Mutations in a minibinder against a Spirochaetaceae DNA repair methyltransferase

The starting design is a 70-residue minibinder that lays two helices against methylated-DNA--[protein]-cysteine S-methyltransferase from Spirochaetaceae. All structures and changes in binding described here come from computation, not experiment.

Target sequence: MNPNNVSATVFTHSMKSPIGPLYLAVDRDGAVLRISYTPVHDDLSDFRVEENRYACGELAYQLEEYFQGRLHHFELDVVLEGTDFQMDVWSRVQKIPFGSTMTYGEVAQKVGRKFAAQAVGRAVGINPVPIVIPCHRVVPKSGGLGEYSLSRLDAVRGREIKEFLLELEGVHTGEG

Starting design: DIEEIIKKIKRNIKMIARFIEKIEEILEKAKKNGSLSPDEIEQLKQLFKNIFRALKRIFDLIIKLREEMR

Computed backbone of the complex, before any changes:
């Protein structure tokens, strides 16, 4: 219960994209709370949820520019909640440049947890703001794409999306 | 570095222009209908907030641009 956040409104909107609809959620200040590949909003149940396409306007505009190849770094505030480890992982992933990748082990090493590659995988798999926090840029050491099961995506659809995003960024990965 | 900062400034300017266009569309529709609905007022509020945030980013980017030009 959060009495000071009874008016904590989340504004939502869906937009078309080359990888299907994207479901967006921002706070009153336009900071990004969620991007989802499916219209599931249970994780927003503690908020007052209101459809407002213009509240999501900055996010939608930058996503549009990203898919057109004109934007390589998002200029948006993001609001994240998670464990210290999750926050460290997402912060490190956010620094992976457009068109570059890191392995799960490399991310683990960068956050000071050299042997935590599997834990990194779990943190990446629950990234609340994909694309803006570019978890698609984290790949297995063995090659291939790895998993991309965000937003309750099935394995086939998740792989298709990850492959599309990497190809958009000029990254080619073989299947392991 | 300078080219990237200028690109970011231009992107924010274009985004502001799009938001202003949406404000004008809402106001013209309201004039035609003779009223502003509560939803339209909330939409205008968010568009103004978007514009103010983008302006702040432009100002910060101009400061960075000056530092890079030294």
């Amino acid at each position: 219960m959060n009495p000071n956040n009874v008016s904590a409104t989340v504004f939502t909107h869906s937009m078309k994209s080359p990888i299907g609809p994207l479901y967006l959620a921002v706070d009153r200040d336009g900071a990004v709370l969620r991007i989802s590949y499916t219209p599931v909003h249970d994780d927003l149940s503690d908020f007052r949820v209101e459809e407002n396409r213009y509240a999501c306007g900055e996010l939608a505009y930058q996503l549009e520019e990203y898919f057109q190849g004109r934007l390589h770094h998002f200029e948006l505030d993001v609001v994240l909640e998670g464990t210290d480890f999750q926050m460290d992982v997402w912060s490190r992933v956010q620094k992976i440049p457009f068109g570059s990748t890191m392995t799960y082990g490399e991310v683990a090493q960068k956050v000071g947890r050299k042997f935590a590659a599997q834990a990194v995988g779990r943190a990446v798999g629950i990234n609340p703001v994909p694309i803006v926090i570019p978890c698609h840029r984290v790949v297995p050491k063995s090659g291939g794409l790895g998993e991309y099961s965000l937003s309750r995506l099935d394995a086939v659809r998740g792989r298709e999306i990850k492959e599309f995003l990497l190809e958009l960024e000029g990254v080619h990965t073989g299947e392991g | 570095d300078i080219e990237e900062i200028i690109k970011k400034i231009k992107r924010n300017i274009k985004m502001i222009a799009r938001f202003i266009e949406k404000i004008e569309e809402i106001l013209e529709k309201a004039k035609k209908n003779g009223s502003l609905s509560p939803d339209e007022i909330e939409q205008l509020k968010q568009l103004f907030k978007n514009i103010f945030r983008a302006l702040k980013r432009i100002f910060d980017l101009i400061i960075k641009l000056r530092e890079e030009m030294r």

On the binder's first helix, Lys8, Arg11 and Asn12 gather around target Glu75, while Met15, Arg18 and Phe19 lie along the target's helical stretch from Gly57 to Glu64. Binder Lys22 and Ile26 join Gln43, Gln46 and Leu47 of the second helix around Tyr54, a target loop residue. Farther along, binder Arg53 and Arg57 form salt bridges with target Glu58.

Every mutation is in the binder. Each design is built from and compared with the parent sequence, meaning the best design so far.

Is the R11K, L61G design predicted to be worse at binding the target than the starting design?

Result: Yes, far worse. Binder Arg11 had hydrogen-bonded to the backbone of target Arg70, touched Leu71 and paired with Glu75, while binder Leu61 only grazed the target. The new design cannot be placed reliably, so its contacts offer no explanation. Lysine may fail to reproduce arginine's hydrogen bonding, or glycine may loosen the second helix. Neither mutation is kept.

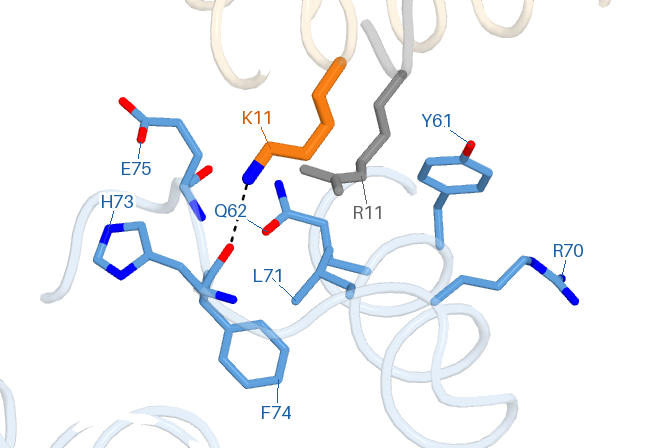
R11K near target Arg70, Leu71 and Glu75, with the old side chain gray, the new one orange and target residues blue. Dashes in these pictures mark polar contacts in a single prediction; only those that persist from model to model count as bonds in the text.

If I26A, Q43E and Q46R were the only differences from the parent sequence, would binding remain the same?

Result: No, predicted binding would fall sharply. All three original side chains rest against target Tyr54, and binder Gln46 also meets target Phe11 and Ala55. No dependable pose emerges for this design. Trimming a nonpolar side chain and adding charges around a largely hydrophobic patch could be costly, but no single mutation can be blamed. The parent sequence stays.

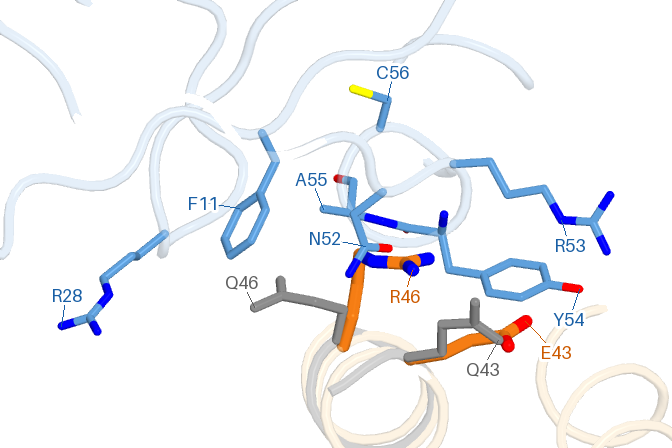
Q46R and Q43E, laid onto the earlier design's pose, near target Phe11, Asn52 and Tyr54.

True or false: Q43N makes the design a weaker binder of the target.

Result: False, it becomes a far stronger binder in the prediction. Like the glutamine before it, binder Asn43 lies against target Tyr54, but it also hydrogen-bonds to target Asn52. A side chain shorter by one carbon seems to put the amide where this loop can meet it. Q43N enters the parent sequence.

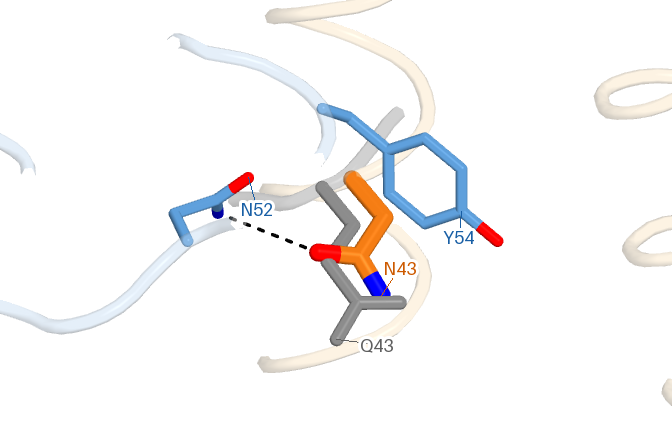
Q43N beside target Asn52 and Tyr54.

Does the E68A design bind the target more tightly or more loosely than the parent sequence does?

Result: Neither; it is predicted to bind about as well. Binder position 68 lies near the end of the second helix, where neither glutamate nor alanine makes lasting contact with the target. The mutation is not kept.

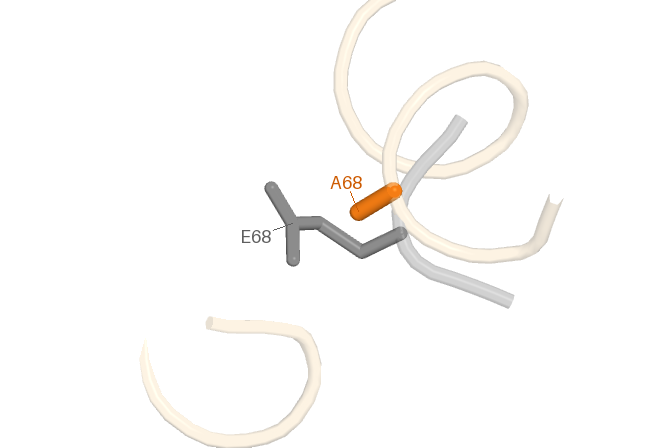
E68A, with no target residue close enough to draw.

What does R11L do to binding?

Result: It strengthens predicted binding. In the parent sequence, binder Arg11 touches target Leu71 and hydrogen-bonds to the Arg70 backbone. Leucine gives up that bond and nestles among target Tyr61, Gln62, Leu71 and Glu75. Binder Met15 also reaches target Gln62, while binder Asn12 loses its hydrogen bond to target Glu75. The fit of a compact nonpolar side chain apparently outweighs the lost polar bonds. R11L is carried forward.

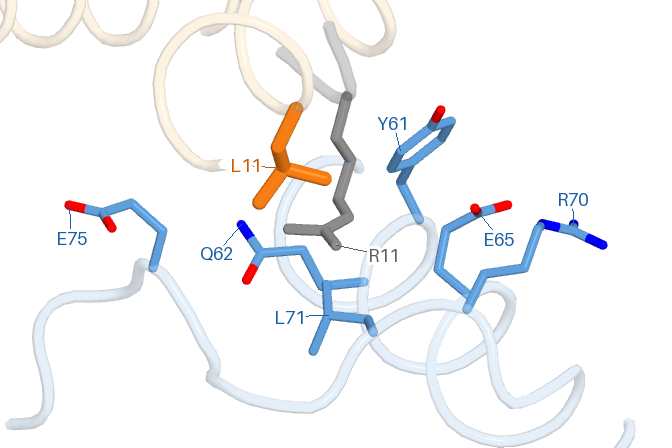
R11L among target Tyr61, Gln62, Arg70, Leu71 and Glu75.

Is the K8H, L11E, K22R design worse at binding the target than the parent sequence?

Result: Yes, it is predicted to be far worse. Binder Glu11 loses leucine's packing and brings a negative charge close to target Glu65. Binder Met15 lets go of target Gln62, and binder Lys49 comes near the like-charged target Arg28. On the other hand, binder His8 adds contact with target His73, and both it and binder Asn12 hydrogen-bond to target Glu75. Binder Arg22 stays against target Tyr54 as lysine did. L11E is the likeliest cause, though it is not isolated. All three are dropped.

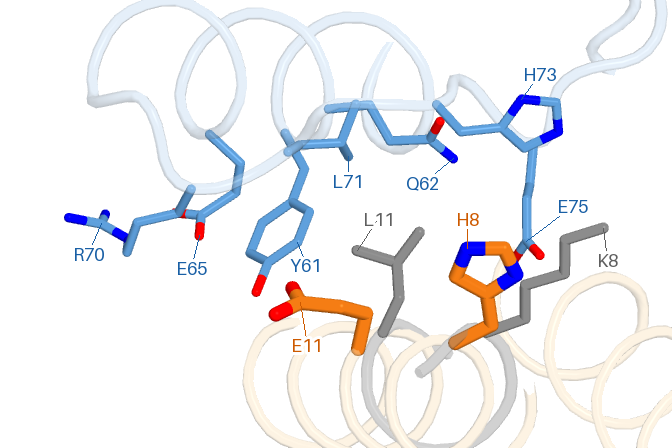
L11E and K8H near target Glu65, Leu71, His73 and Glu75.

If N12H and K22Q were the only differences from the parent sequence, would binding remain the same?

Result: No, predicted binding would increase. Binder His12 settles against target Glu75, which asparagine only brushed, and binder Gln22 keeps lysine's contact with target Tyr54 without the charge. Elsewhere, binder Arg57 gains a salt bridge to target Asp77. The benefit could come from either mutation, and both join the parent sequence.

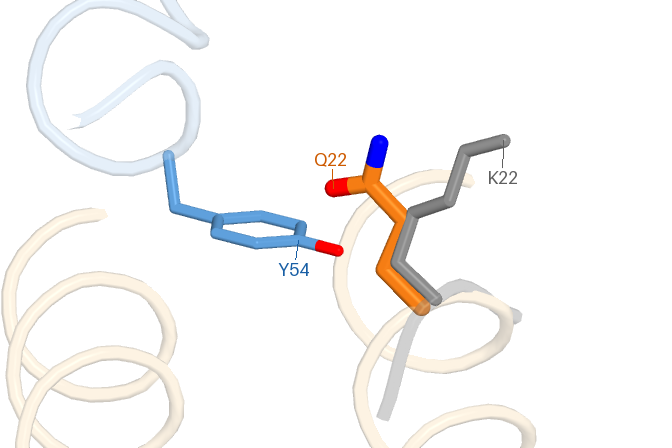
K22Q beside target Tyr54.

True or false: K14G, E42H and Q46I together make the design a weaker binder of the target.

Result: False, it is predicted to become a stronger binder. Binder Glu42 had been close to the like charge of target Glu50, whereas histidine touches that residue and hydrogen-bonds to it. Binder Ile46 offers a nonpolar surface to the same target residues glutamine met: Phe11, Tyr54 and Ala55. Binder position 14 only skims target Tyr61 before and after.

Binder Lys49 also gains a salt bridge to target Asp29, while binder His12 and Asn50 ease away from target Glu75 and Glu58, respectively. Relief of repulsion and a better hydrophobic match are both plausible reasons, but their shares cannot be separated. All three mutations are kept.

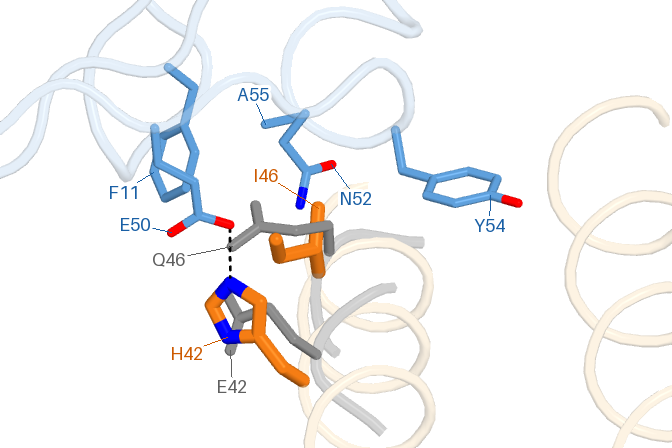
Q46I and E42H near target Phe11, Glu50, Tyr54 and Ala55.

Does the M15Y design bind more tightly or more loosely than the parent sequence does?

Result: Much more loosely, according to the prediction. Binder Met15 fits against target Glu58, Tyr61 and Gln62. Tyrosine adds a hydrogen bond to target Glu58 but loses Gln62, and binder Arg53 no longer leans on target Asp29. A bulky, rigid ring probably cannot follow this helical surface as flexible methionine does. Methionine stays.

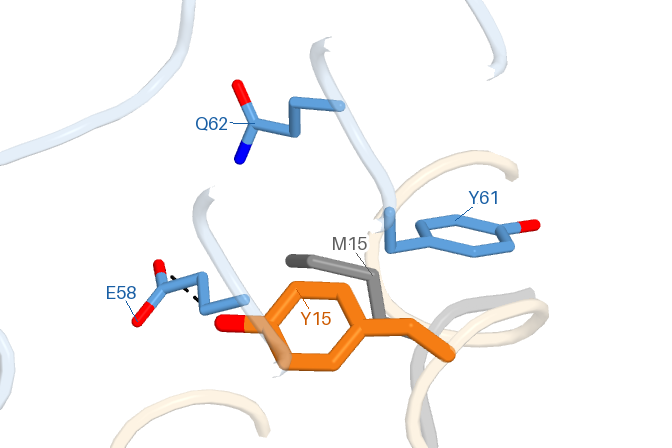
M15Y against target Glu58, Tyr61 and Gln62.

What does H12L do to binding?

Result: Nothing notable; predicted binding holds steady. Histidine only grazes target Glu75, and leucine is similarly peripheral to target Gln62 and Glu75. Shifts elsewhere may cancel out: for example, binder Lys8 gains contact with target His73 while binder Arg57 loses its salt bridge to target Glu58. The parent sequence keeps histidine.

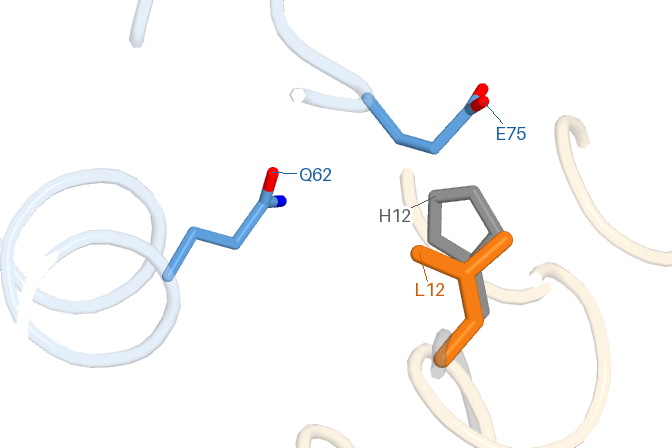
H12L near target Gln62 and Glu75.

Is the L11Y, I46F design worse at binding the target than the parent sequence?

Result: Yes, its predicted binding is worse. Binder Tyr11 retains only target Leu71 among leucine's partners, and binder Met15 loses target Gln62. Binder Phe46 keeps isoleucine's partners and adds target Asn52. Despite this and some gains elsewhere, the contacts suggest that tyrosine fits poorly at position 11, although either ring could contribute. Neither mutation is kept.

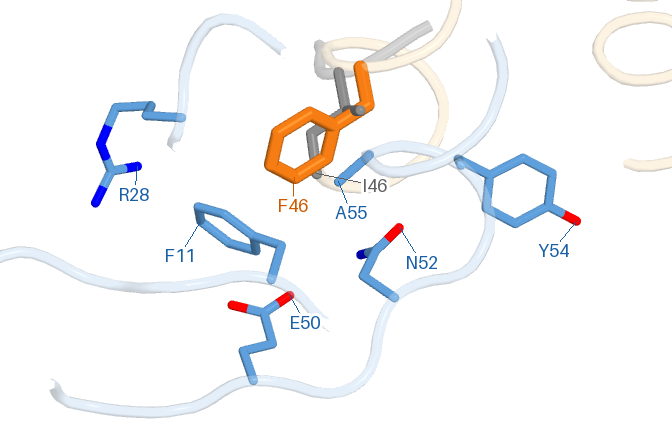
I46F near target Phe11, Asn52, Tyr54 and Ala55.

If E4V were the only difference from the parent sequence, would binding remain the same?

Result: Yes, predicted binding would stay about the same. Binder Glu4, early in the first helix, hardly reaches target His73, and valine has no regular partner. Binder His12 regains contact with target Glu75 to no evident benefit. The parent sequence is unchanged.

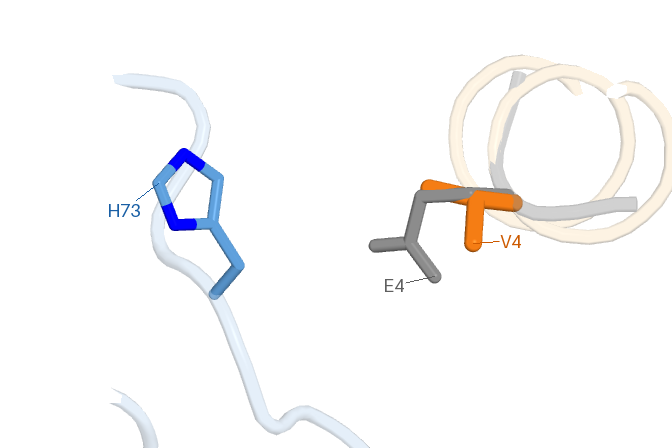
E4V near target His73.

True or false: R18E, E25D and I46Y together make the design a weaker binder of the target.

Result: True, it is predicted to become weaker. Binder Glu18 still lies against target Tyr61 but loses arginine's salt bridge to target Glu64. Binder Asp25 gives up only a glancing contact with target Arg53, and binder Tyr46 adds target Arg28 to isoleucine's partners. Reversing a charge beside an acidic helix is a likely cost, though the larger ring at position 46 may also matter. All three are dropped.

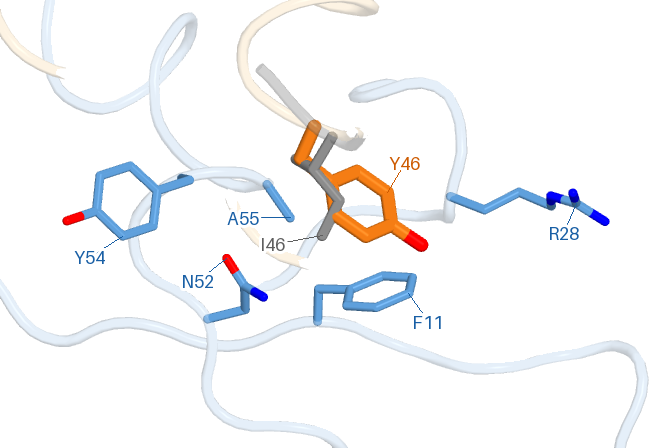
I46Y near target Phe11, Arg28, Tyr54 and Ala55.

Does the F19Y, I26L, R57E design bind more tightly or more loosely than the parent sequence does?

Result: More loosely, as computed. Binder Arg57 had formed salt bridges with target Glu58 and Asp77, and glutamate finds no steady partner. Binder Phe19 had rested on target Gly57 and Glu58, which tyrosine only skims. Binder Leu26 preserves the contact with target Tyr54. Lost charge pairing and looser packing may both contribute. The parent sequence stands.

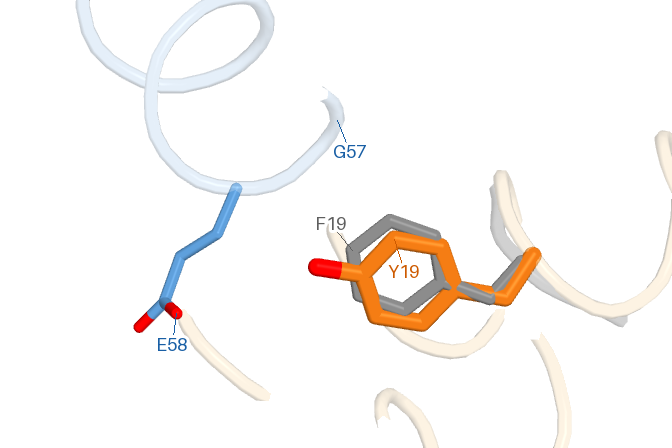
F19Y beside target Gly57 and Glu58.

What do L11N, H12R and Q22M together do to binding?

Result: They weaken predicted binding. Polar Asn11 of the binder makes only faint contact with the site leucine filled. Binder Arg12, unlike histidine, forms a salt bridge with target Glu75 and a hydrogen bond to its backbone, but binder Arg57 loses target Asp77. Binder Met22 remains against target Tyr54. The lost packing at position 11 plausibly outweighs the new bonds, though this design does not isolate it. None is kept.

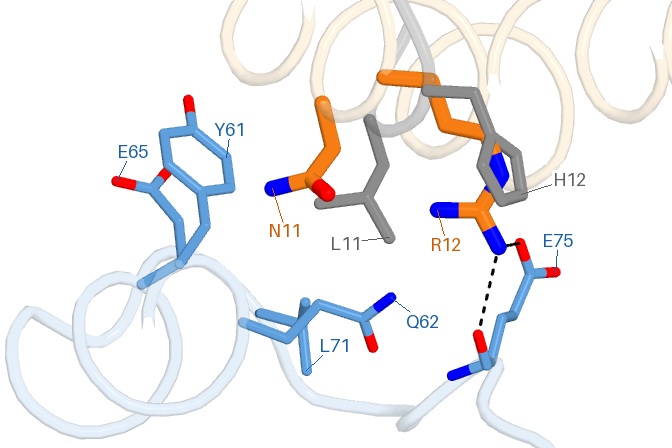
L11N and H12R near target Tyr61, Gln62, Leu71 and Glu75.

Is the E4D, Q22N design worse at binding the target than the parent sequence?

Result: No, it is predicted to be about equivalent. Binder Asp4 loses a marginal contact with target His73, and binder Asn22 still reaches target Tyr54, so the shorter amide seems to be tolerated. The parent sequence is retained.

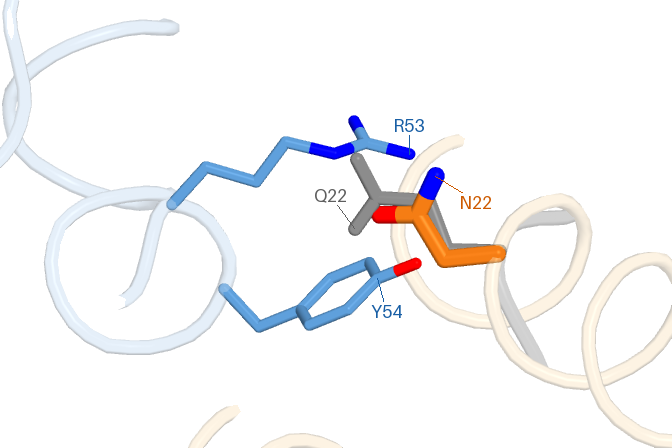
Q22N near target Arg53 and Tyr54.

If G14R were the only difference from the parent sequence, would binding remain the same?

Result: Yes, predicted binding would remain about the same. Glycine scarcely meets target Tyr61, whereas arginine lies against it, hydrogen-bonds to it and forms a salt bridge with target Glu65. These gains do not explain the flat outcome; perhaps ordering a long, water-loving side chain offsets them. G14R is not kept.

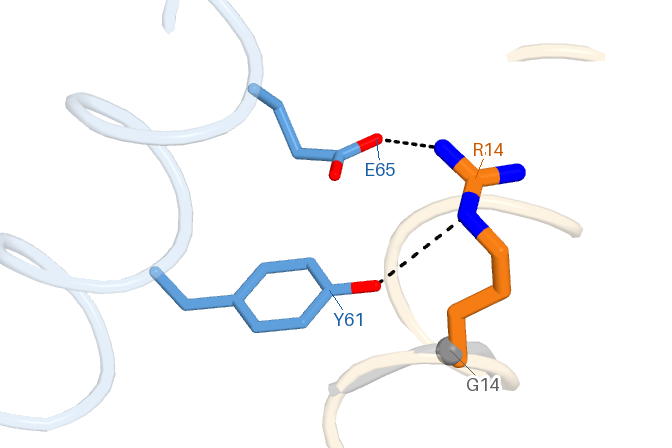
G14R near target Tyr61 and Glu65.

The best design overall carries R11L, N12H, K14G, K22Q, E42H, Q43N and Q46I. It is predicted to bind far better than the starting design, and its interface is modelled with confidence.

Final design: DIEEIIKKIKLHIGMIARFIEQIEEILEKAKKNGSLSPDEIHNLKILFKNIFRALKRIFDLIIKLREEMR

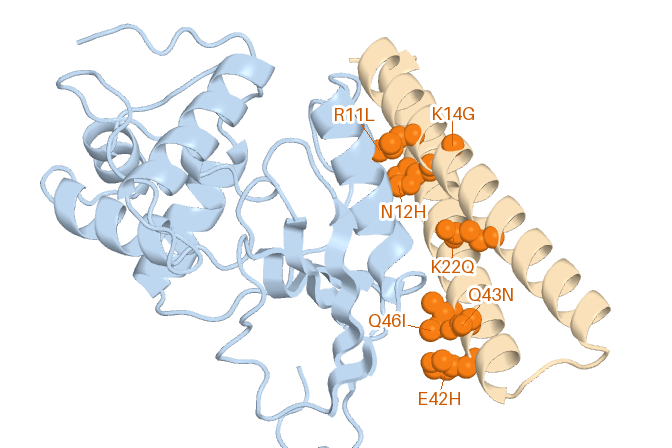
The whole final complex, with the target pale blue, the binder pale orange and the side chains that differ from the start as orange spheres.

On the binder's first helix, the predictions favor nonpolar, nonaromatic side chains against target Tyr61 and Gln62: leucine at 11 and methionine at 15. Around target Tyr54, they favor binder Asn43, whose short amide also reaches target Asn52, alongside the binder's hydrophobic Ile26, Ile46 and Leu47 and a neutral amide at 22. Single mutations support the choices at 11, 15 and 43; the rest are inferred from combined mutations or contacts.

The target's acidic surface appears to suit complementary partners: binder Arg18 for target Glu64, binder Lys49 for target Asp29, binder Arg53 and Arg57 for target Glu58, and a hydrogen-bonding histidine at binder position 42 for target Glu50. Binder Phe19 covers target Gly57. Binder positions 4, 12, 14 and 68 each tolerate a substitution with little predicted effect.

The predictions argue against tyrosine at binder position 15. Less directly, they disfavor polar or aromatic residues at 11, acidic residues at 18, 42 or 57, and added charges around target Tyr54. An extra hydrogen bond or salt bridge does not by itself ensure better predicted binding, especially when it comes at the cost of nonpolar fit.